# Side-chain choices in a minibinder for a bacterial monooxygenase

The target is a bacterial antibiotic biosynthesis monooxygenase, or one domain of it: MLTKAVFATLVAREGKEAEVEVFLRSAKTIIEGEPGTRTWYAVKINSREYGIFDTFDDEKGMQTHLHGRVAEALAAQAPELFSEDPIISTYDILANT

The starting design is a minibinder of 92 residues: QNFFDFRGLSEEEIETRIRLFRAFLAALETAIIVEIKGFLRKNVDDLDDGASPEELIARFREVLGRGNEEARELVARLREMAARNLEDFLRQ

Modelled complex:
């Protein structure tokens, strides 16, 4: 049963939008090796902003993800790709299908 | 269509393809280093949290050189990951 979610907002540096999309598409395979993350979506919000939405069974899975491989990859790429630090929000899931 | 077939492309189009391929390689390198760091955190007690990619690779080579089976399995998974990521990238 899903109980926790994260949404991360990413703001691409001017002129790096395509590179951000390449990075996000490649991150899919990192997540495939992380069983505690039940669903994972990378989305384009507008011309400069992107999001990652993901869901977890419990707090432990969420914390593992927040300190996991995608978070480290984001931190490593952020100086080149993003103009701002990621904005990360966490949520309790009230209902899902 | 072959991503590396530059015939008929303008200089700007070629430059863009090269730029995006470099971004792909950077993303792939980052994913590989992150996986190696994760492995080393589980298998080495004294890993510096601020270790550079070069330090991480050197430590991984040491573990791999001692015949560690889990390190060999990680290499195999990283090769598969790289191949899949490349295939996906070239189809864009």
């Amino acid at each position: 049963m899903l109980t926790k979610a994260v949404f991360a907002t990413l703001v691409a540096r001017e002129g790096k939008e395509a590179e951000v999309e390449v990075f996000l598409r490649s991150a899919k395979t990192i997540i495939e090796g992380e069983p505690g993350t039940r669903t994972w979506y990378a989305v384009k919000i507008n011309s400069r902003e992107y999001g990652i939405f993901d869901t977890f069974d419990d707090e432990k899975g969420m914390q593992t993800h927040l300190h996991g491989r995608v978070a480290e990859a984001l931190a490593a790429q952020a100086p080149e790709l993003f103009s701002e630090d990621p904005i990360i929000s966490t949520y309790d899931i009230l209902a899902n299908t | 269509q072959n991503f590396f077939d530059f015939r008929g492309l303008s200089e700007e189009e070629i430059e863009t393809r090269i730029r995006l391929f470099r971004a792909f390689l950077a993303a792939l390198e980052t994913a590989i280093i992150v996986e190696i760091k994760g492995f080393l955190r589980k298998n080495v007690d004294d890993l510096d949290d601020g270790a550079s990619p070069e330090e991480l690779i050197a430590r991984f080579r040491e573990v791999l050189g001692r015949g560690n089976e889990e390190a060999r399995e990680l290499v195999a998974r990283l090769r598969e990951m790289a191949a899949r990521n490349l295939e996906d990238f070239l189809r864009q």

The site spans two largely helical stretches of the target, A18 to E32 and H67 to Q77. It mixes nonpolar residues, such as V22, F23, I30 and A73, with charged ones, including E19, E32, R69 and E72. The binder's first helix reaches both stretches, while its third helix meets the earlier one.

All structures and outcomes here come from computation, and none has been measured. Mutations always refer to the binder.

## Variant 1

Q: What does K42→L + R84→F do to the starting design?

A: The modelled interface is about as good as before, and neither mutation is kept. L42, in the first helix, removes a positive charge near target R69 but finds no lasting contact. F84, in the third helix, trades a salt bridge with target E32 for packing against target K28 and T29. The effects may cancel, or both may be small.

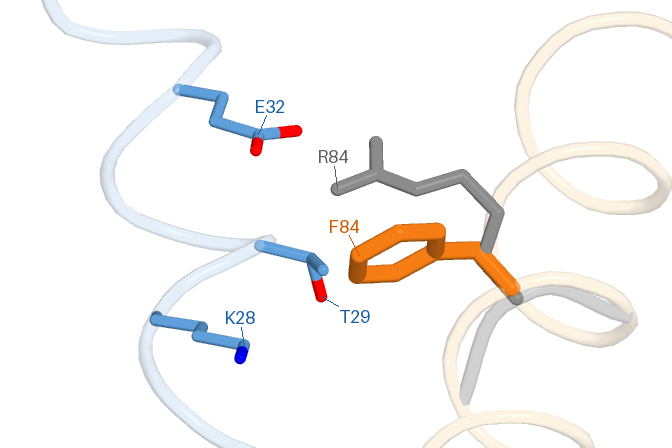
R84→F beside target K28, T29 and E32, with the old side chain gray, the new one orange and target residues blue. In every panel, a dashed line is a polar contact in that particular model; the text follows the consensus of the predictions, so the two can differ.

## Variant 2

Q: How does A31→G, in the first helix, affect the design?

A: It is predicted to be harmless, with no gain. Alanine's methyl group rests against target I30, which glycine only grazes. That small contact seems to contribute little, and the starting design stays.

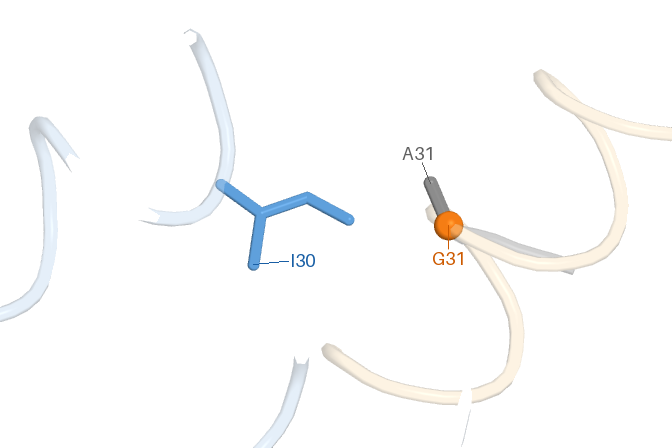
A31→G next to target I30.

## Variant 3

Q: What about A31→F at the same position?

A: The modelled interface improves, making this the best design so far. Where alanine reaches only target I30, phenylalanine lies against target F23, S26, A27, I30 and A73. The ring probably fills a mostly nonpolar hollow between the two target helices. Elsewhere, binder T30 and the backbone of binder A26 gain hydrogen bonds to target Q77, and binder M81 meets target I30.

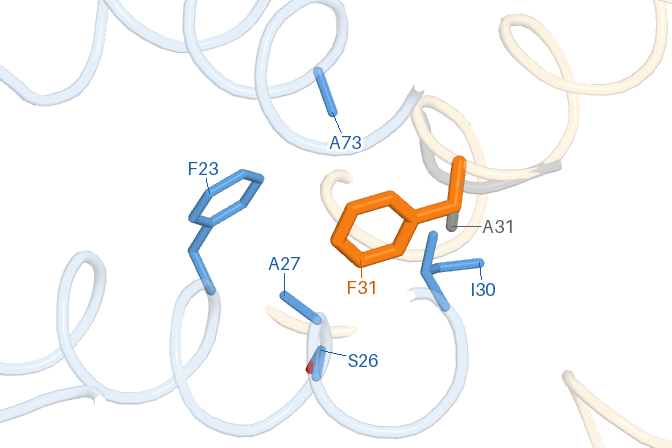
A31→F among target F23, S26, A27, I30 and A73.

## Variant 4

Q: With F31 in the binder, what follows from R84→K?

A: The prediction hardly moves, so arginine stays. Both side chains reach from the third helix to touch target T29 and form a salt bridge with target E32. Lysine also comes near the like charge of target K28, at no evident net cost.

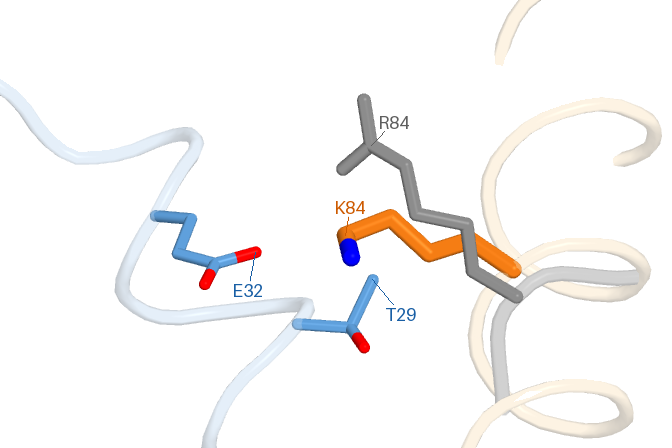
R84→K with target T29 and E32.

## Variant 5

Q: How does M81→R, also in the third helix, fare?

A: The modelled interface holds level, and the mutation is dropped. Methionine's contact with target I30 gives way to one between arginine and target T29, while binder L20 gains a contact with target E19. This looks like an even exchange.

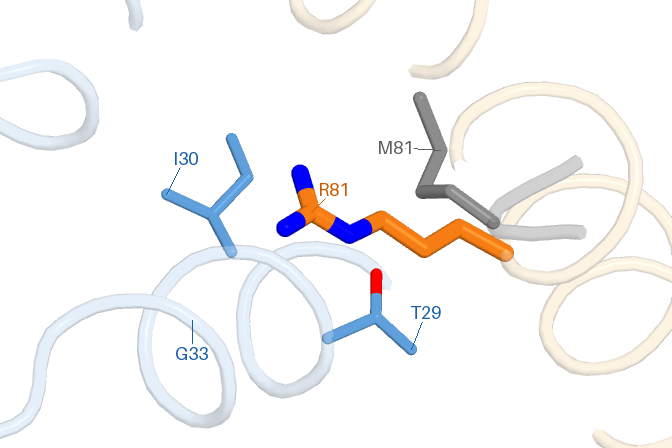
M81→R near target T29, I30 and G33.

## Variant 6

Q: What is the effect of E35→S in the first helix?

A: This mutation is predicted to be harmless, though it is not adopted. Glutamate lies against target R69 and pairs with its charge, whereas the short serine scarcely reaches it. Exposed salt bridges often yield little because water competes for both partners, which may apply here.

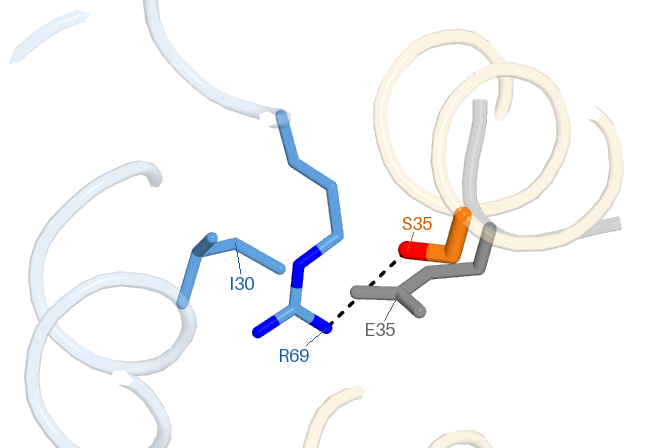
E35→S beside target I30 and R69.

## Variant 7

Q: What happens when F31→Y adds a hydroxyl to the ring?

A: The modelled interface deteriorates, and the binder keeps F31. Tyrosine touches the same target residues and adds a hydrogen bond to the backbone of target F23, while binder E35 gains contact with target I30. The contacts alone do not explain the decline. Possibly, burying the hydroxyl costs more than its hydrogen bond returns.

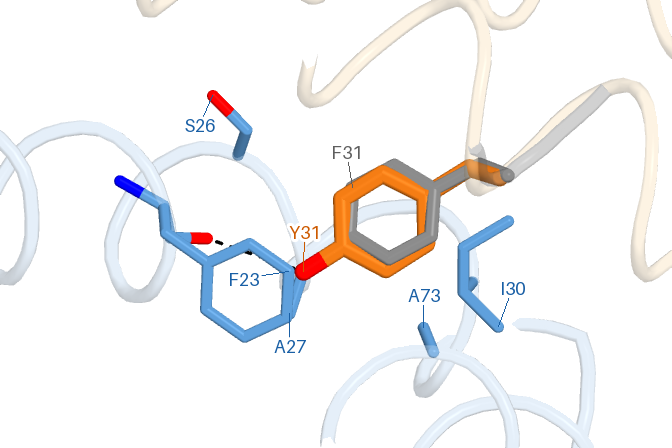
F31→Y among target F23, S26, A27, I30 and A73.

## Variant 8

Q: Farther along the first helix, what does G38→F do?

A: It is predicted to be helpful and joins F31 in the best design so far. Glycine has no stable contact with the target, but phenylalanine settles against target G68, R69 and E72. The ring plausibly covers the backbone at G68 and the carbon stems of the charged residues, and replacing glycine may also steady the binder's helix. Binder K37 gains a salt bridge with target E72 as well.

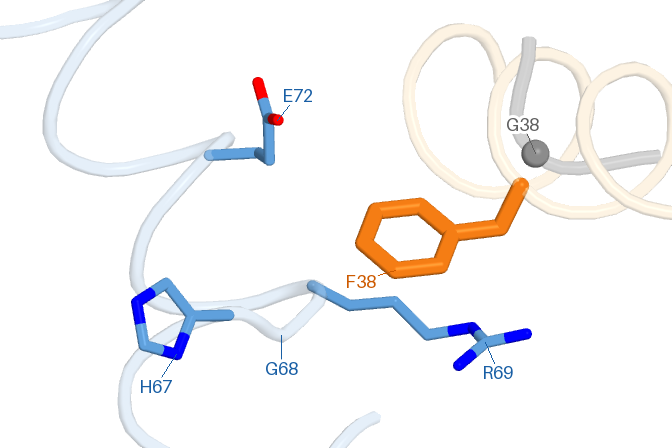
G38→F with target H67, G68, R69 and E72.

## Variant 9

Q: How does the design respond to A27→S + K37→R, both in the first helix?

A: There is little predicted difference, and the pair is left out. Serine preserves alanine's contact with target F23. Arginine only brushes target E72, losing lysine's salt bridge, and binder L20 loses contact with target V22. The bridge from position 37 therefore appears dispensable.

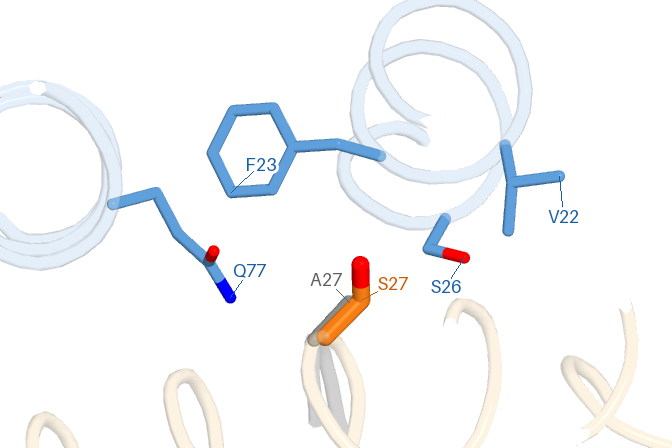
A27→S near target V22, F23, S26 and Q77.

## Variant 10

Q: What comes of R41→G in the same helix?

A: The modelled interface fares about the same, and R41 is retained. Glycine gives up the salt bridge with target E72 and makes no lasting contact in its place. Binder K37 also pairs with that glutamate, which may soften the loss.

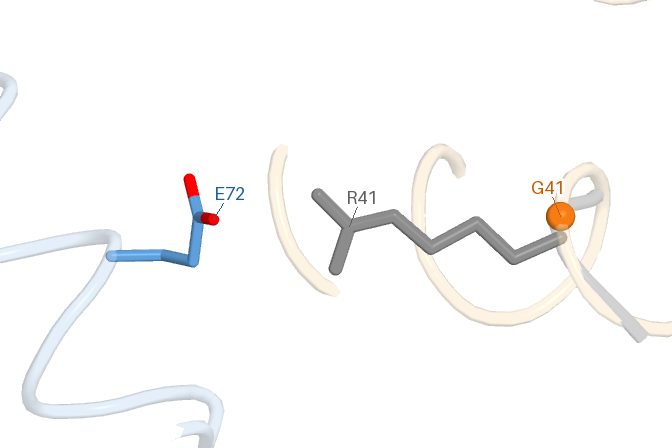
R41→G next to target E72.

## Variant 11

Q: What does F4→L + L90→I change?

A: The modelled interface improves, so both mutations enter the best design so far. Binder position 4 is in a loop and position 90 in the third helix, and neither holds a contact with the target before or after. The contacts thus offer no explanation. An effect on the binder's own fold is possible, but neither mutation can be credited alone.

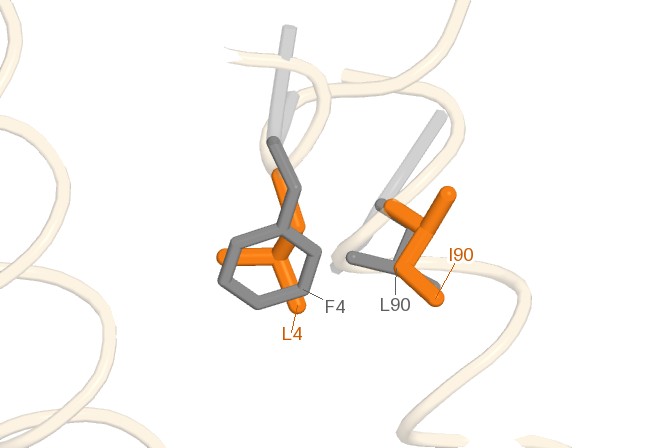
F4→L + L90→I, with no target residue near enough to be drawn.

## Variant 12

Q: What results from A23→K + D88→Y?

A: Together they are predicted to be very harmful and are discarded. In the first helix, K23 keeps alanine's contact with target E19 and pairs with target E80, but approaches the like charge of target K16. In the third helix, Y88 leans on target K28 and T29, where aspartate only skims K28.

Despite some new contacts elsewhere, binder L20 loses target E19, and the backbone of binder A26 loses its hydrogen bond to target Q77. Repulsion or added bulk may shift how the binder sits, though either mutation could be responsible.

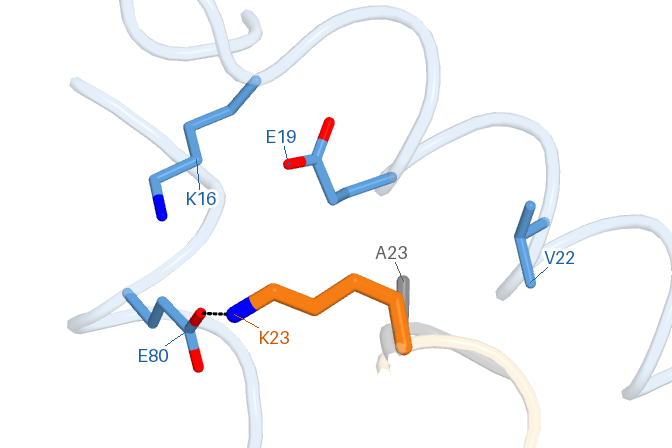
A23→K with target K16, E19, V22 and E80.

## Variant 13

Q: How does F31→A + N85→D compare with the best design so far?

A: The modelled interface deteriorates, and the pair is not kept. Binder A31 retains only target I30 from the ring's set of neighbours. In the third helix, D85 touches and hydrogen-bonds to target T29 just as asparagine does. Loss of the ring is the likely cause, given variant 3, although the new charge at position 85 may contribute.

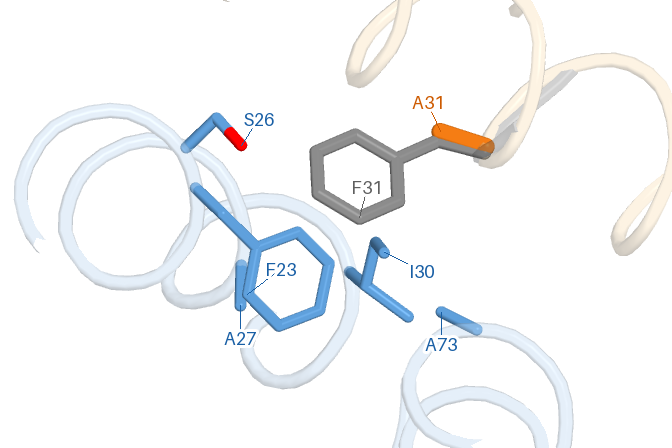
F31→A among target F23, S26, A27, I30 and A73.

## Variant 14

Q: Where does E35→K + F38→S lead?

A: The modelled interface deteriorates sharply, so neither is carried forward. Binder K35 touches target I30 but replaces a salt bridge to target R69 with a like charge. Binder S38 hydrogen-bonds to that arginine while giving up the ring's packing, and the bridge from binder K37 to target E72 disappears. Repulsion and lost packing may compound each other, but their shares cannot be separated.

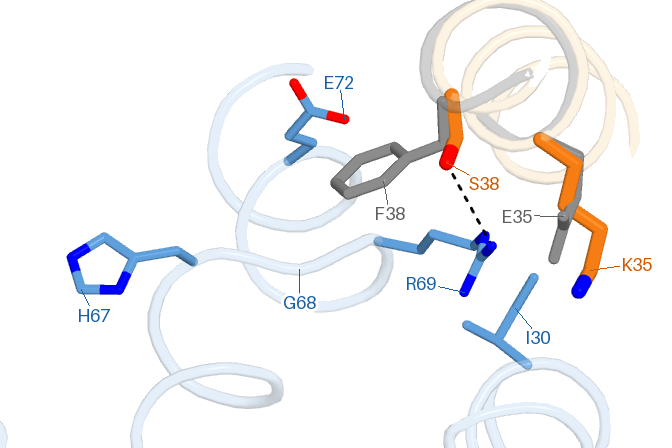
E35→K + F38→S near target I30, H67, G68, R69 and E72.

## Variant 15

Q: What is the outcome of K37→Y + F38→Y?

A: The combination is predicted to be harmful and is set aside. Binder Y38 keeps the ring's contacts and adds a hydrogen bond to the backbone of target H67. Binder Y37 has no stable partner on the target, and target E72 loses its salt bridges to both binder positions 37 and 41. Losing both may matter more than losing one, or the hydroxyl at position 38 may fit poorly.

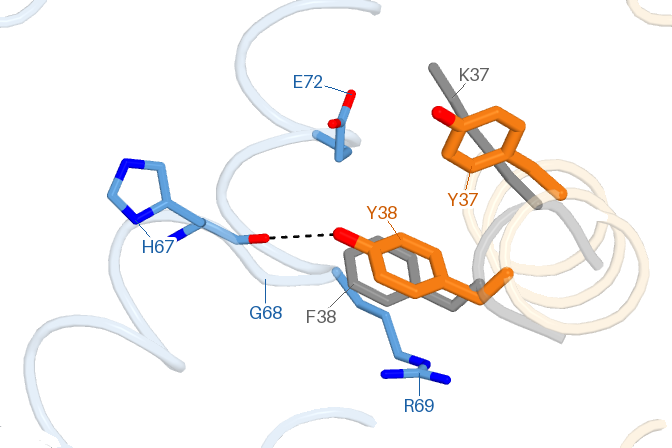
K37→Y + F38→Y beside target H67, G68, R69 and E72.

## Variant 16

Q: What does F38→K do on its own?

A: The modelled interface deteriorates, and phenylalanine stays. Lysine touches target G68 and R69, hydrogen-bonds to the backbone of target H67 and forms a salt bridge with target E72. Among other shifts, binder K37 loses its own bridge to that glutamate, and binder N85 loses its hydrogen bond to target T29. The new polar contacts seem merely to replace old ones, while the ring's broad surface is gone.

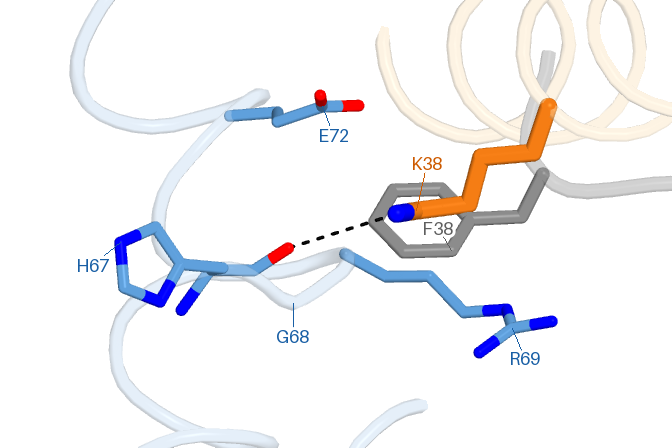
F38→K with target H67, G68, R69 and E72.

## The resulting design and what the target wants

The best design overall is variant 11, which carries F4→L + A31→F + G38→F + L90→I and has a far better modelled interface than the start. Its sequence is: QNFLDFRGLSEEEIETRIRLFRAFLAALETFIIVEIKFFLRKNVDDLDDGASPEELIARFREVLGRGNEEARELVARLREMAARNLEDFIRQ

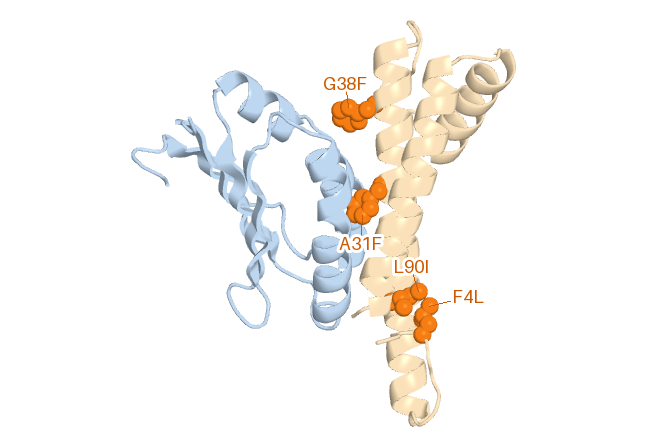
The whole final complex, with the target pale blue, the binder pale orange and side chains that differ from the start as orange spheres.

The predictions favor phenylalanine at binder positions 31 and 38, along one face of the first helix. The first ring sits among target F23, S26, A27, I30 and A73, and the second covers target G68, R69 and E72. They also favor binder L4 and I90 as a pair, for reasons the contacts do not reveal.

Around the rings, binder R19, E35 and R84 complement target E19, R69 and E32 respectively, and binder K37 and R41 share target E72. Binder T30 and N85 hydrogen-bond to target Q77 and T29. The salt bridges from positions 35, 37, 41 and 84 each appear expendable when the others remain.

The predictions disfavor alanine, glycine or tyrosine in place of binder F31, and glycine or lysine in place of binder F38. With less certainty, since these mutations come in pairs, they warn against serine or tyrosine at 38, a positive charge at 35, leaving target E72 without a charged partner, and combining lysine at 23 with tyrosine at 88. At both ring positions, they prefer well-fitted nonpolar packing to an extra hydrogen bond.